# Designing a nanobody against octopus profilin

The target is octopus profilin: MHDIVFVPIGYLTKTVAWKKWLHHVVKKLRNWELKEGAIVCKNGNVIAVSHQFHINMNEFKEIICCFVYQDVEMVSLMGITYCIKSISDSQLVAFNGKHYLIVSQTESMFIFFKCTTRLKSILVADWLKKTAQKIQERHY

The starting nanobody, numbered sequentially along its chain, is: EVQLVESGGGVVQPGGSLRLSCVASRINFSLSFMAWYRQTPGNQRDWLATISPEGDTRYADSVKGRFTVSRDNAKNTVYLQMNSLRPEDTALYYCRDVVWRYWGQGTLVTVSS

In silico complex, binder last:
Amino acid sequence: MHDIVFVPIGYLTKTVAWKKWLHHVVKKLRNWELKEGAIVCKNGNVIAVSHQFHINMNEFKEIICCFVYQDVEMVSLMGITYCIKSISDSQLVAFNGKHYLIVSQTESMFIFFKCTTRLKSILVADWLKKTAQKIQERHY
Amino acid sequence: EVQLVESGGGVVQPGGSLRLSCVASRINFSLSFMAWYRQTPGNQRDWLATISPEGDTRYADSVKGRFTVSRDNAKNTVYLQMNSLRPEDTALYYCRDVVWRYWGQGTLVTVSS
């Protein structure tokens, strides 16, 4: 089984390249019930979103707080509260009773995806962890 | 690029006090979680304290009650007030931007016994 999505070329801060990458990923991974995603720079700038994915600054700070302290049990996104199921230095997985939220970080960015089933969330989480490592290795 | 510059280190007698400063540049300080660490020769860096963008603080047990972290967001500066210093507090003290994972160069504190 080959990688479904290649890590994008070149331009960590170039909005157009990351928007194209995000669109491509959502399209290619539709079979994993991946619905929406976002890429947010650690400085707070939203680099790309798909569909109606939206994150406000308070919610972004909550995501950061989860990674910093790793003892937070709940986090809100788009006004919906998720229970954190796992967290490490690189990845957070949470569930709200309906959707899974998966967040990975690189040196400069947080990458967010939502999916609907537990099995697909495992696939998305593993893929995103590996993808974030590839992005990090290229210093994007 | 993020730059973190510590200052305020020096030589002090046991029981004395020092205040360390760390000035941050080229970061969004309003989102920053800032931390202080220290390192003795031959050991890994030890976490001491973290302060959130809103000023909420957490401390390692070894310094709780003696050290106070604070911040002045208008000056992009984080502080470490160190009281009741002991010889075992002798170390190189670093500030860190926890989110971006940057380190400063360190400032040396020597507590002479």

All structures and binding effects described here are computed, and none has been measured.

## The CDR1 and CDR2 loops

What does S52N do in the nanobody's CDR2? The variant is predicted to bind much more weakly than its parent, the best design so far. Ser52 only grazes target Tyr69, and with the larger asparagine the nanobody has no reliably modelled position. So faint a contact does not explain so large a loss, and the starting design remains the parent.

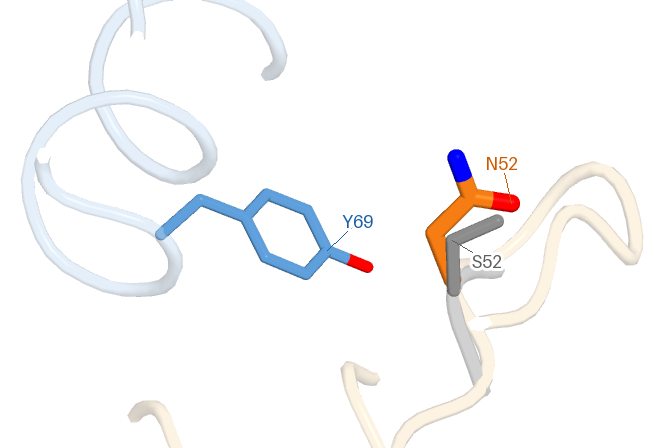
S52N is shown beside target Tyr69, with the old side chain in gray, the new one in orange and the target in blue. Here and below, any dashes link polar atoms that lie close in one sampled model; the text follows the consensus of the predictions, so the two can differ.

How does the parent respond to F33S in CDR1 with R101S in CDR3? The pair is computed to be strongly unfavorable and is dropped. Phe33 lies against target Ile64, Cys65, Val68 and Tyr69, while Arg101 hydrogen-bonds to the backbone of target Asp89 and sits near the like charge of target Lys42. The variant cannot be placed with confidence. Serine is probably too small and polar to cover Phe33's largely hydrophobic helical patch, but either edit could contribute.

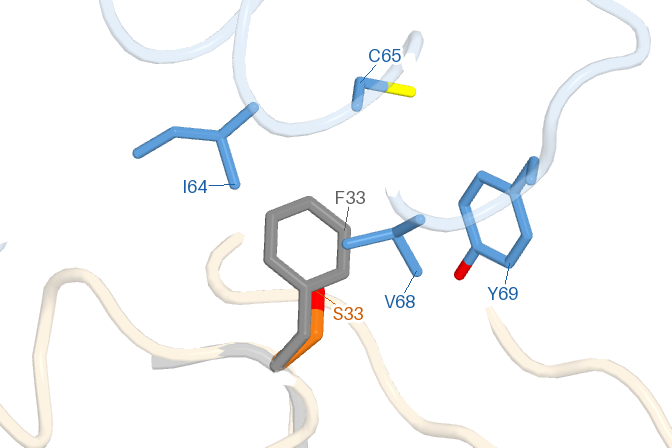
F33S is shown with target Ile64, Cys65, Val68 and Tyr69, with the variant laid onto the parent's pose.

What follows from L31F in CDR1 and D56E in CDR2? This variant is predicted to bind more weakly, so the parent stays. Leu31 rests on target Asn43, Met57, Phe60 and Lys61. Phenylalanine keeps these neighbors and adds target Gly44, but binder Asn28 loses its hydrogen bond to the backbone of target Asn43. Asp56 brushes target Tyr69, whereas Glu56 has no lasting contact. The bulky ring may displace CDR1, though its effect is not isolated.

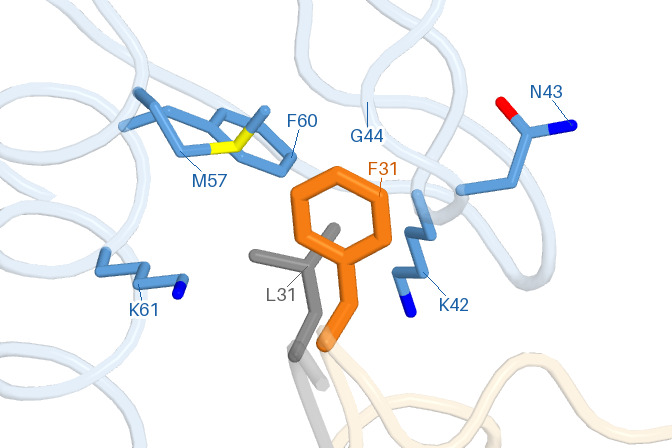
L31F is shown among target Asn43, Gly44, Met57, Phe60 and Lys61.

What is the effect of E54D in CDR2? The edit is computed to be favorable, and the variant becomes the parent. Both glutamate and aspartate form a salt bridge with target Lys61, so that contact alone does not explain the gain. Aspartate is shorter by a methylene group and may give up less freedom of motion in pairing with the lysine.

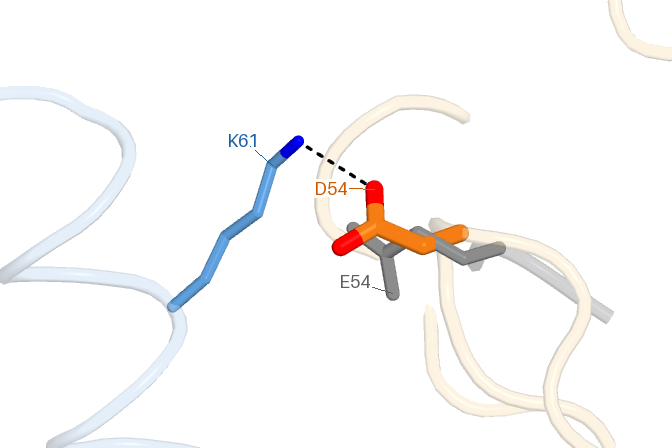
E54D is shown beside target Lys61.

## CDR3 and its neighbors

How do R58K in CDR2 and V98P and Y102Q in CDR3 fare together? They are computed to be highly unfavorable, and none is kept. Arg58 leans on target Tyr69 and forms a salt bridge with target Asp71, Val98 meets target Val68, and Tyr102 skims target Glu107. No dependable complex emerges for the variant. Lysine keeps the charge but lacks arginine's flat guanidinium group, and proline restricts the backbone, so either could plausibly spoil the fit.

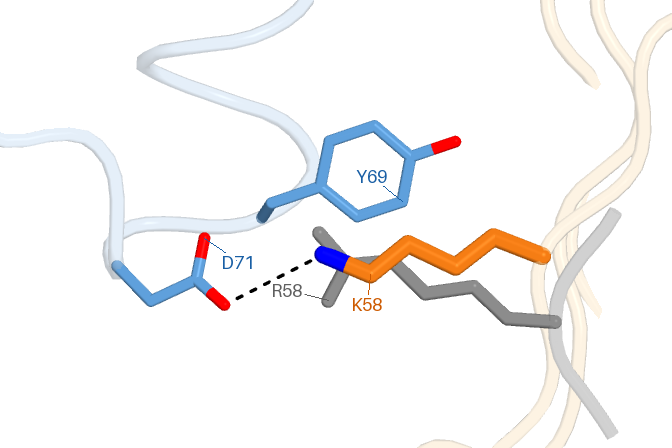
R58K is shown with target Tyr69 and Asp71.

What happens when CDR3 takes W100F and Y102D? The nanobody is predicted to bind far more weakly, and the parent stands. Trp100 spreads across target Cys41, Lys42, Asn43 and Ser108, but the variant's placement is uncertain. Phenylalanine may cover too little of that surface, and Asp102 may be repelled by target Glu107. The paired edits leave both explanations open.

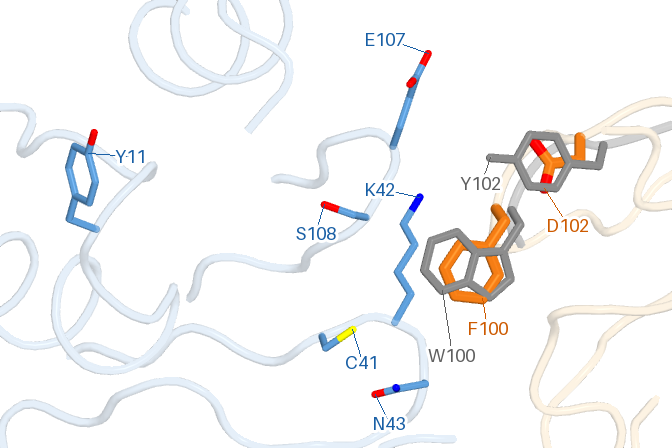
W100F and Y102D are shown with target Cys41, Lys42, Asn43, Glu107 and Ser108.

What do V98D, W100L and R101P do to the same loop? This set is computed to be very unfavorable and is discarded. The parent's residues touch target Val68, the patch around target Lys42 and the backbone of target Asp89, respectively, while the variant finds no convincing binding position. A charge beside a hydrophobic residue, the loss of a broad ring and a constrained backbone are all possible causes.

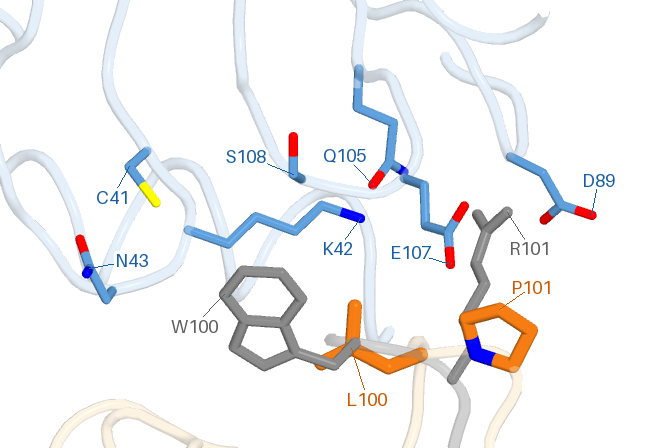
W100L and R101P are shown near target Cys41, Lys42, Asn43, Asp89 and Ser108, with the variant laid onto the parent's pose.

Where do D54S, W100Y and R101L lead? The variant is predicted to bind more weakly and is set aside. Ser54 loses the salt bridge to target Lys61, and Tyr100 retains only target Lys42 from tryptophan's patch. Leu101 trades the hydrogen bond to target Asp89 for packing against target Gln105 and Glu107. The nanobody shifts, and its Asn28 and Leu31 leave target Asn43. The larger tryptophan may help hold the orientation, but no single edit can be blamed.

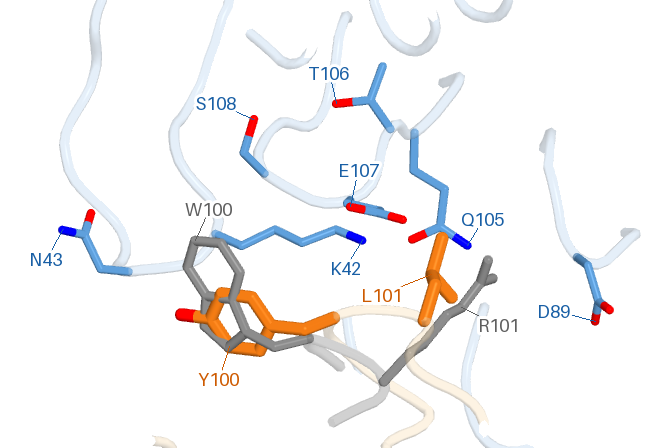
W100Y and R101L are shown with target Lys42, Asn43, Asp89, Gln105 and Glu107.

What does V99S do on its own? It is computed to be strongly unfavorable, so valine stays. Val99 nestles against target Lys42 and Ile64, and its backbone hydrogen-bonds to that lysine. With serine, the complex is no longer modelled reliably. Serine has the same backbone groups, which suggests that valine's branched, nonpolar side chain is what seats this part of CDR3.

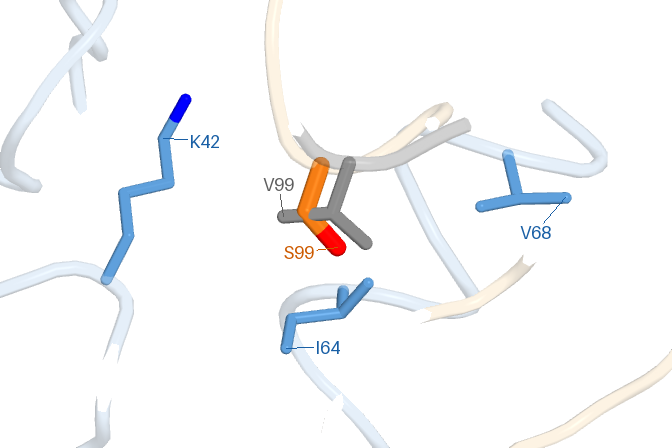
V99S is shown with target Lys42, Ile64 and Val68.

How does R101G compare with the parent? The glycine variant is predicted to bind more weakly and is not carried forward. Arg101 hydrogen-bonds to the backbone of target Asp89, whereas Gly101 makes no persistent contact. The lost bond need not be the cause, since glycine also removes a positive charge and may make the loop too flexible.

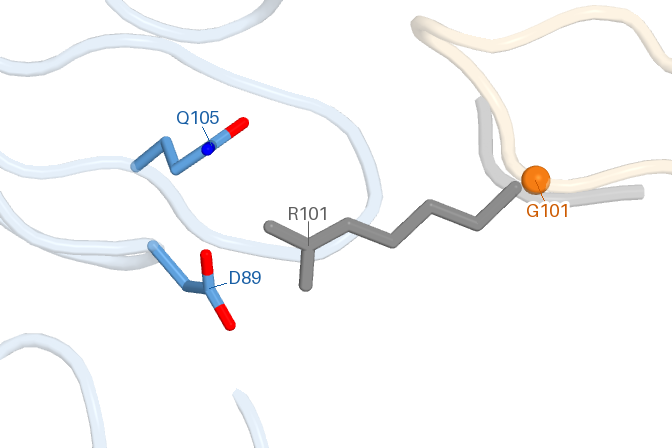
R101G is shown with target Asp89 and Gln105.

## Around target Lys61 and Tyr69

What comes of F33M in CDR1 with P53W and D54Y in CDR2? Together they are computed to be highly unfavorable, leaving the parent unchanged. Phe33 covers the target helix, Pro53 rests against target Lys61, and Asp54 pairs with that lysine's charge. The variant has no trustworthy pose. Methionine may cover the helix less well than a flat ring, and the new aromatic residues may crowd CDR2.

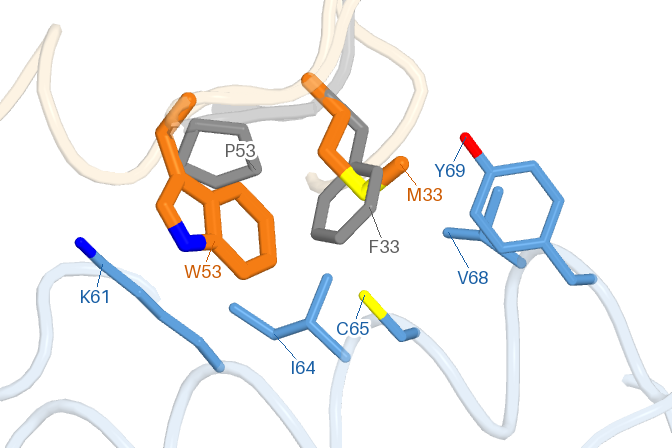
F33M and P53W are shown with target Lys61, Ile64, Cys65, Val68 and Tyr69.

What does S52N do in the present parent when joined by R101K? This variant is predicted to bind more tightly and becomes the parent. Ser52 has no stable contact here, but Asn52 reaches target Tyr69, packing against it and forming a hydrogen bond. That gain may outweigh the losses, as Lys101 gives up the bond to target Asp89 and binder Asp54 loses its salt bridge to target Lys61. Since S52N alone is computed to be very unfavorable in the starting design, its effect appears to depend on E54D, R101K or both.

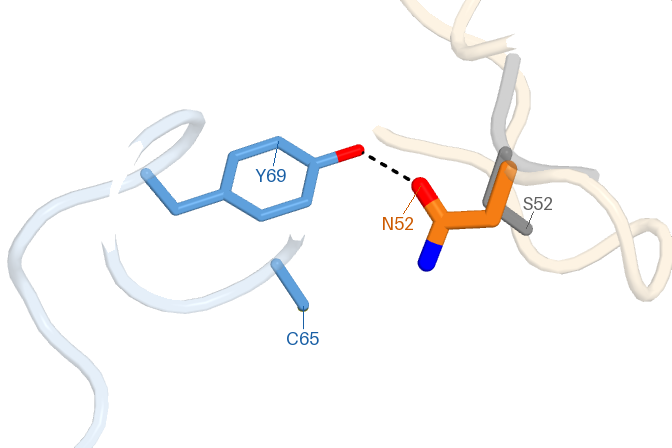
S52N is shown with target Cys65 and Tyr69.

How do N52D, D56S and V98L fare together? They are computed to be favorable, and all pass into the new parent. Asp52 preserves the hydrogen bond and packing with target Tyr69, position 56 still has no regular partner, and Leu98 meets target Val68 as valine does. The unchanged partners leave the gain unexplained. A carboxylate may accept a stronger hydrogen bond from tyrosine, or leucine may fill the space better.

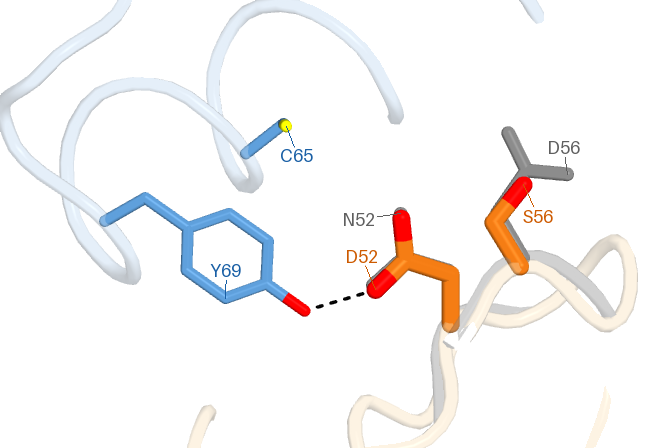
N52D and D56S are shown with target Cys65 and Tyr69.

What is the effect of T50G in CDR2? With glycine, the nanobody is predicted to bind more weakly, so threonine is retained. Thr50 presses against target Tyr69, and Gly50 has no side chain to maintain that contact. The edit probably leaves a gap beside the ring and may also loosen the binder's backbone.

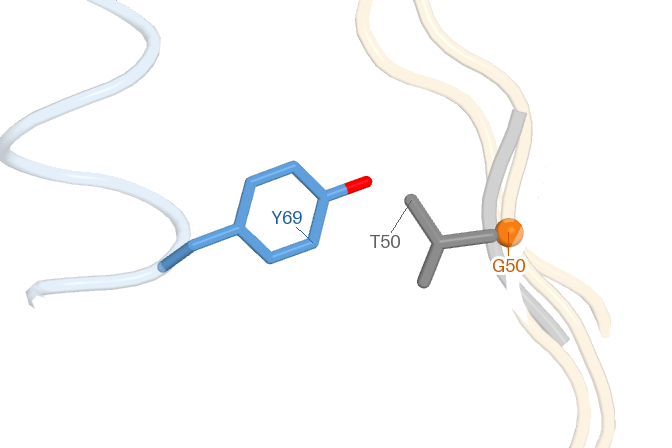
T50G is shown beside target Tyr69.

What happens with L31G in CDR1 and Y102W in CDR3? The variant is predicted to bind much more weakly and is dropped. In this parent, Leu31 contacts target Asn43, Phe60 and Lys61. Glycine loses them all, and binder Asn28 loses both its hydrogen bond and its packing with target Asn43. Trp102 lacks tyrosine's light touch on target Glu107. The contacts point toward a loosened CDR1, although the edits are not tested separately.

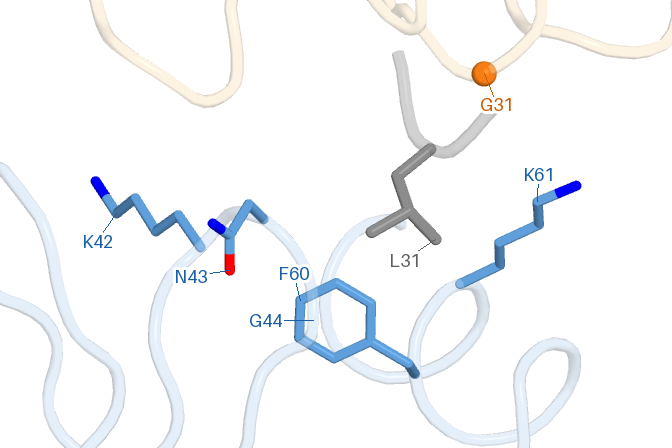
L31G is shown with target Asn43, Gly44, Phe60 and Lys61.

How does the parent respond to S30A in CDR1 with T50M and P53V in CDR2? The combination is computed to be strongly unfavorable and is not kept. Ser30 grazes target Lys61, Pro53 sits against it, and Thr50 supports target Tyr69. Where the variant would bind is unclear. Methionine may be too long for the space beside the tyrosine, or losing proline may reshape CDR2.

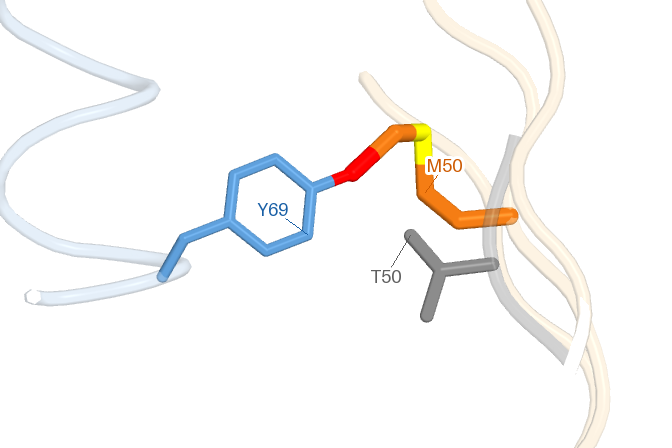
T50M is shown beside target Tyr69.

## The whole interface

The best design carries S52D, E54D, D56S, V98L and R101K relative to the start. It is predicted to bind much more tightly than the starting nanobody, and its interface is modelled with confidence.

Its sequence is: EVQLVESGGGVVQPGGSLRLSCVASRINFSLSFMAWYRQTPGNQRDWLATIDPDGSTRYADSVKGRFTVSRDNAKNTVYLQMNSLRPEDTALYYCRDLVWKYWGQGTLVTVSS

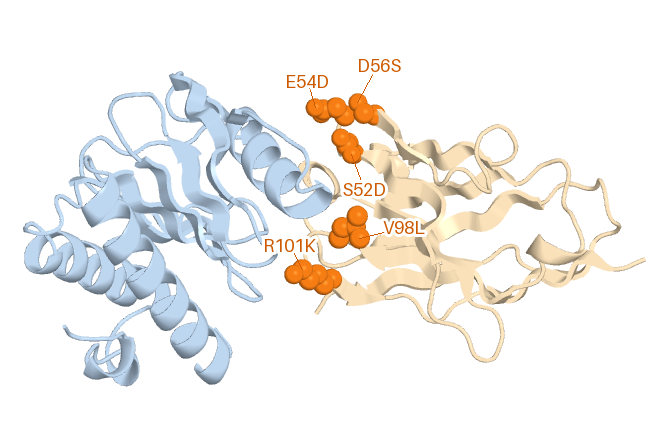
The final complex is shown with the target in pale blue, the binder in pale orange and the side chains that differ from the start as orange spheres.

The predictions favor hydrophobic coverage of the target helix from Phe60 to Tyr69, supplied by binder Leu31, Phe33, Pro53, Leu98 and Val99. Around target Tyr69, they favor a compact side chain at binder position 50 and, in the later designs, a hydrogen-bonding aspartate or asparagine at 52. Binder Arg58 lies against the same tyrosine and pairs with target Asp71. Near target Lys42 and Asn43, the favored arrangement combines the broad ring of binder Trp100 with hydrogen bonds from binder Asn28 and the backbone of Val99. Neither the salt bridge to target Lys61 nor the bond to target Asp89 appears essential, since the best design lacks both.

The clearest edits to avoid, each computed to be unfavorable alone, are T50G, V99S and R101G, while S52N depends on the accompanying edits. The predictions also disfavor every variant that replaces binder Leu31, Phe33, Pro53, Arg58 or Trp100, so these side chains are best preserved, though that evidence comes only from combined edits.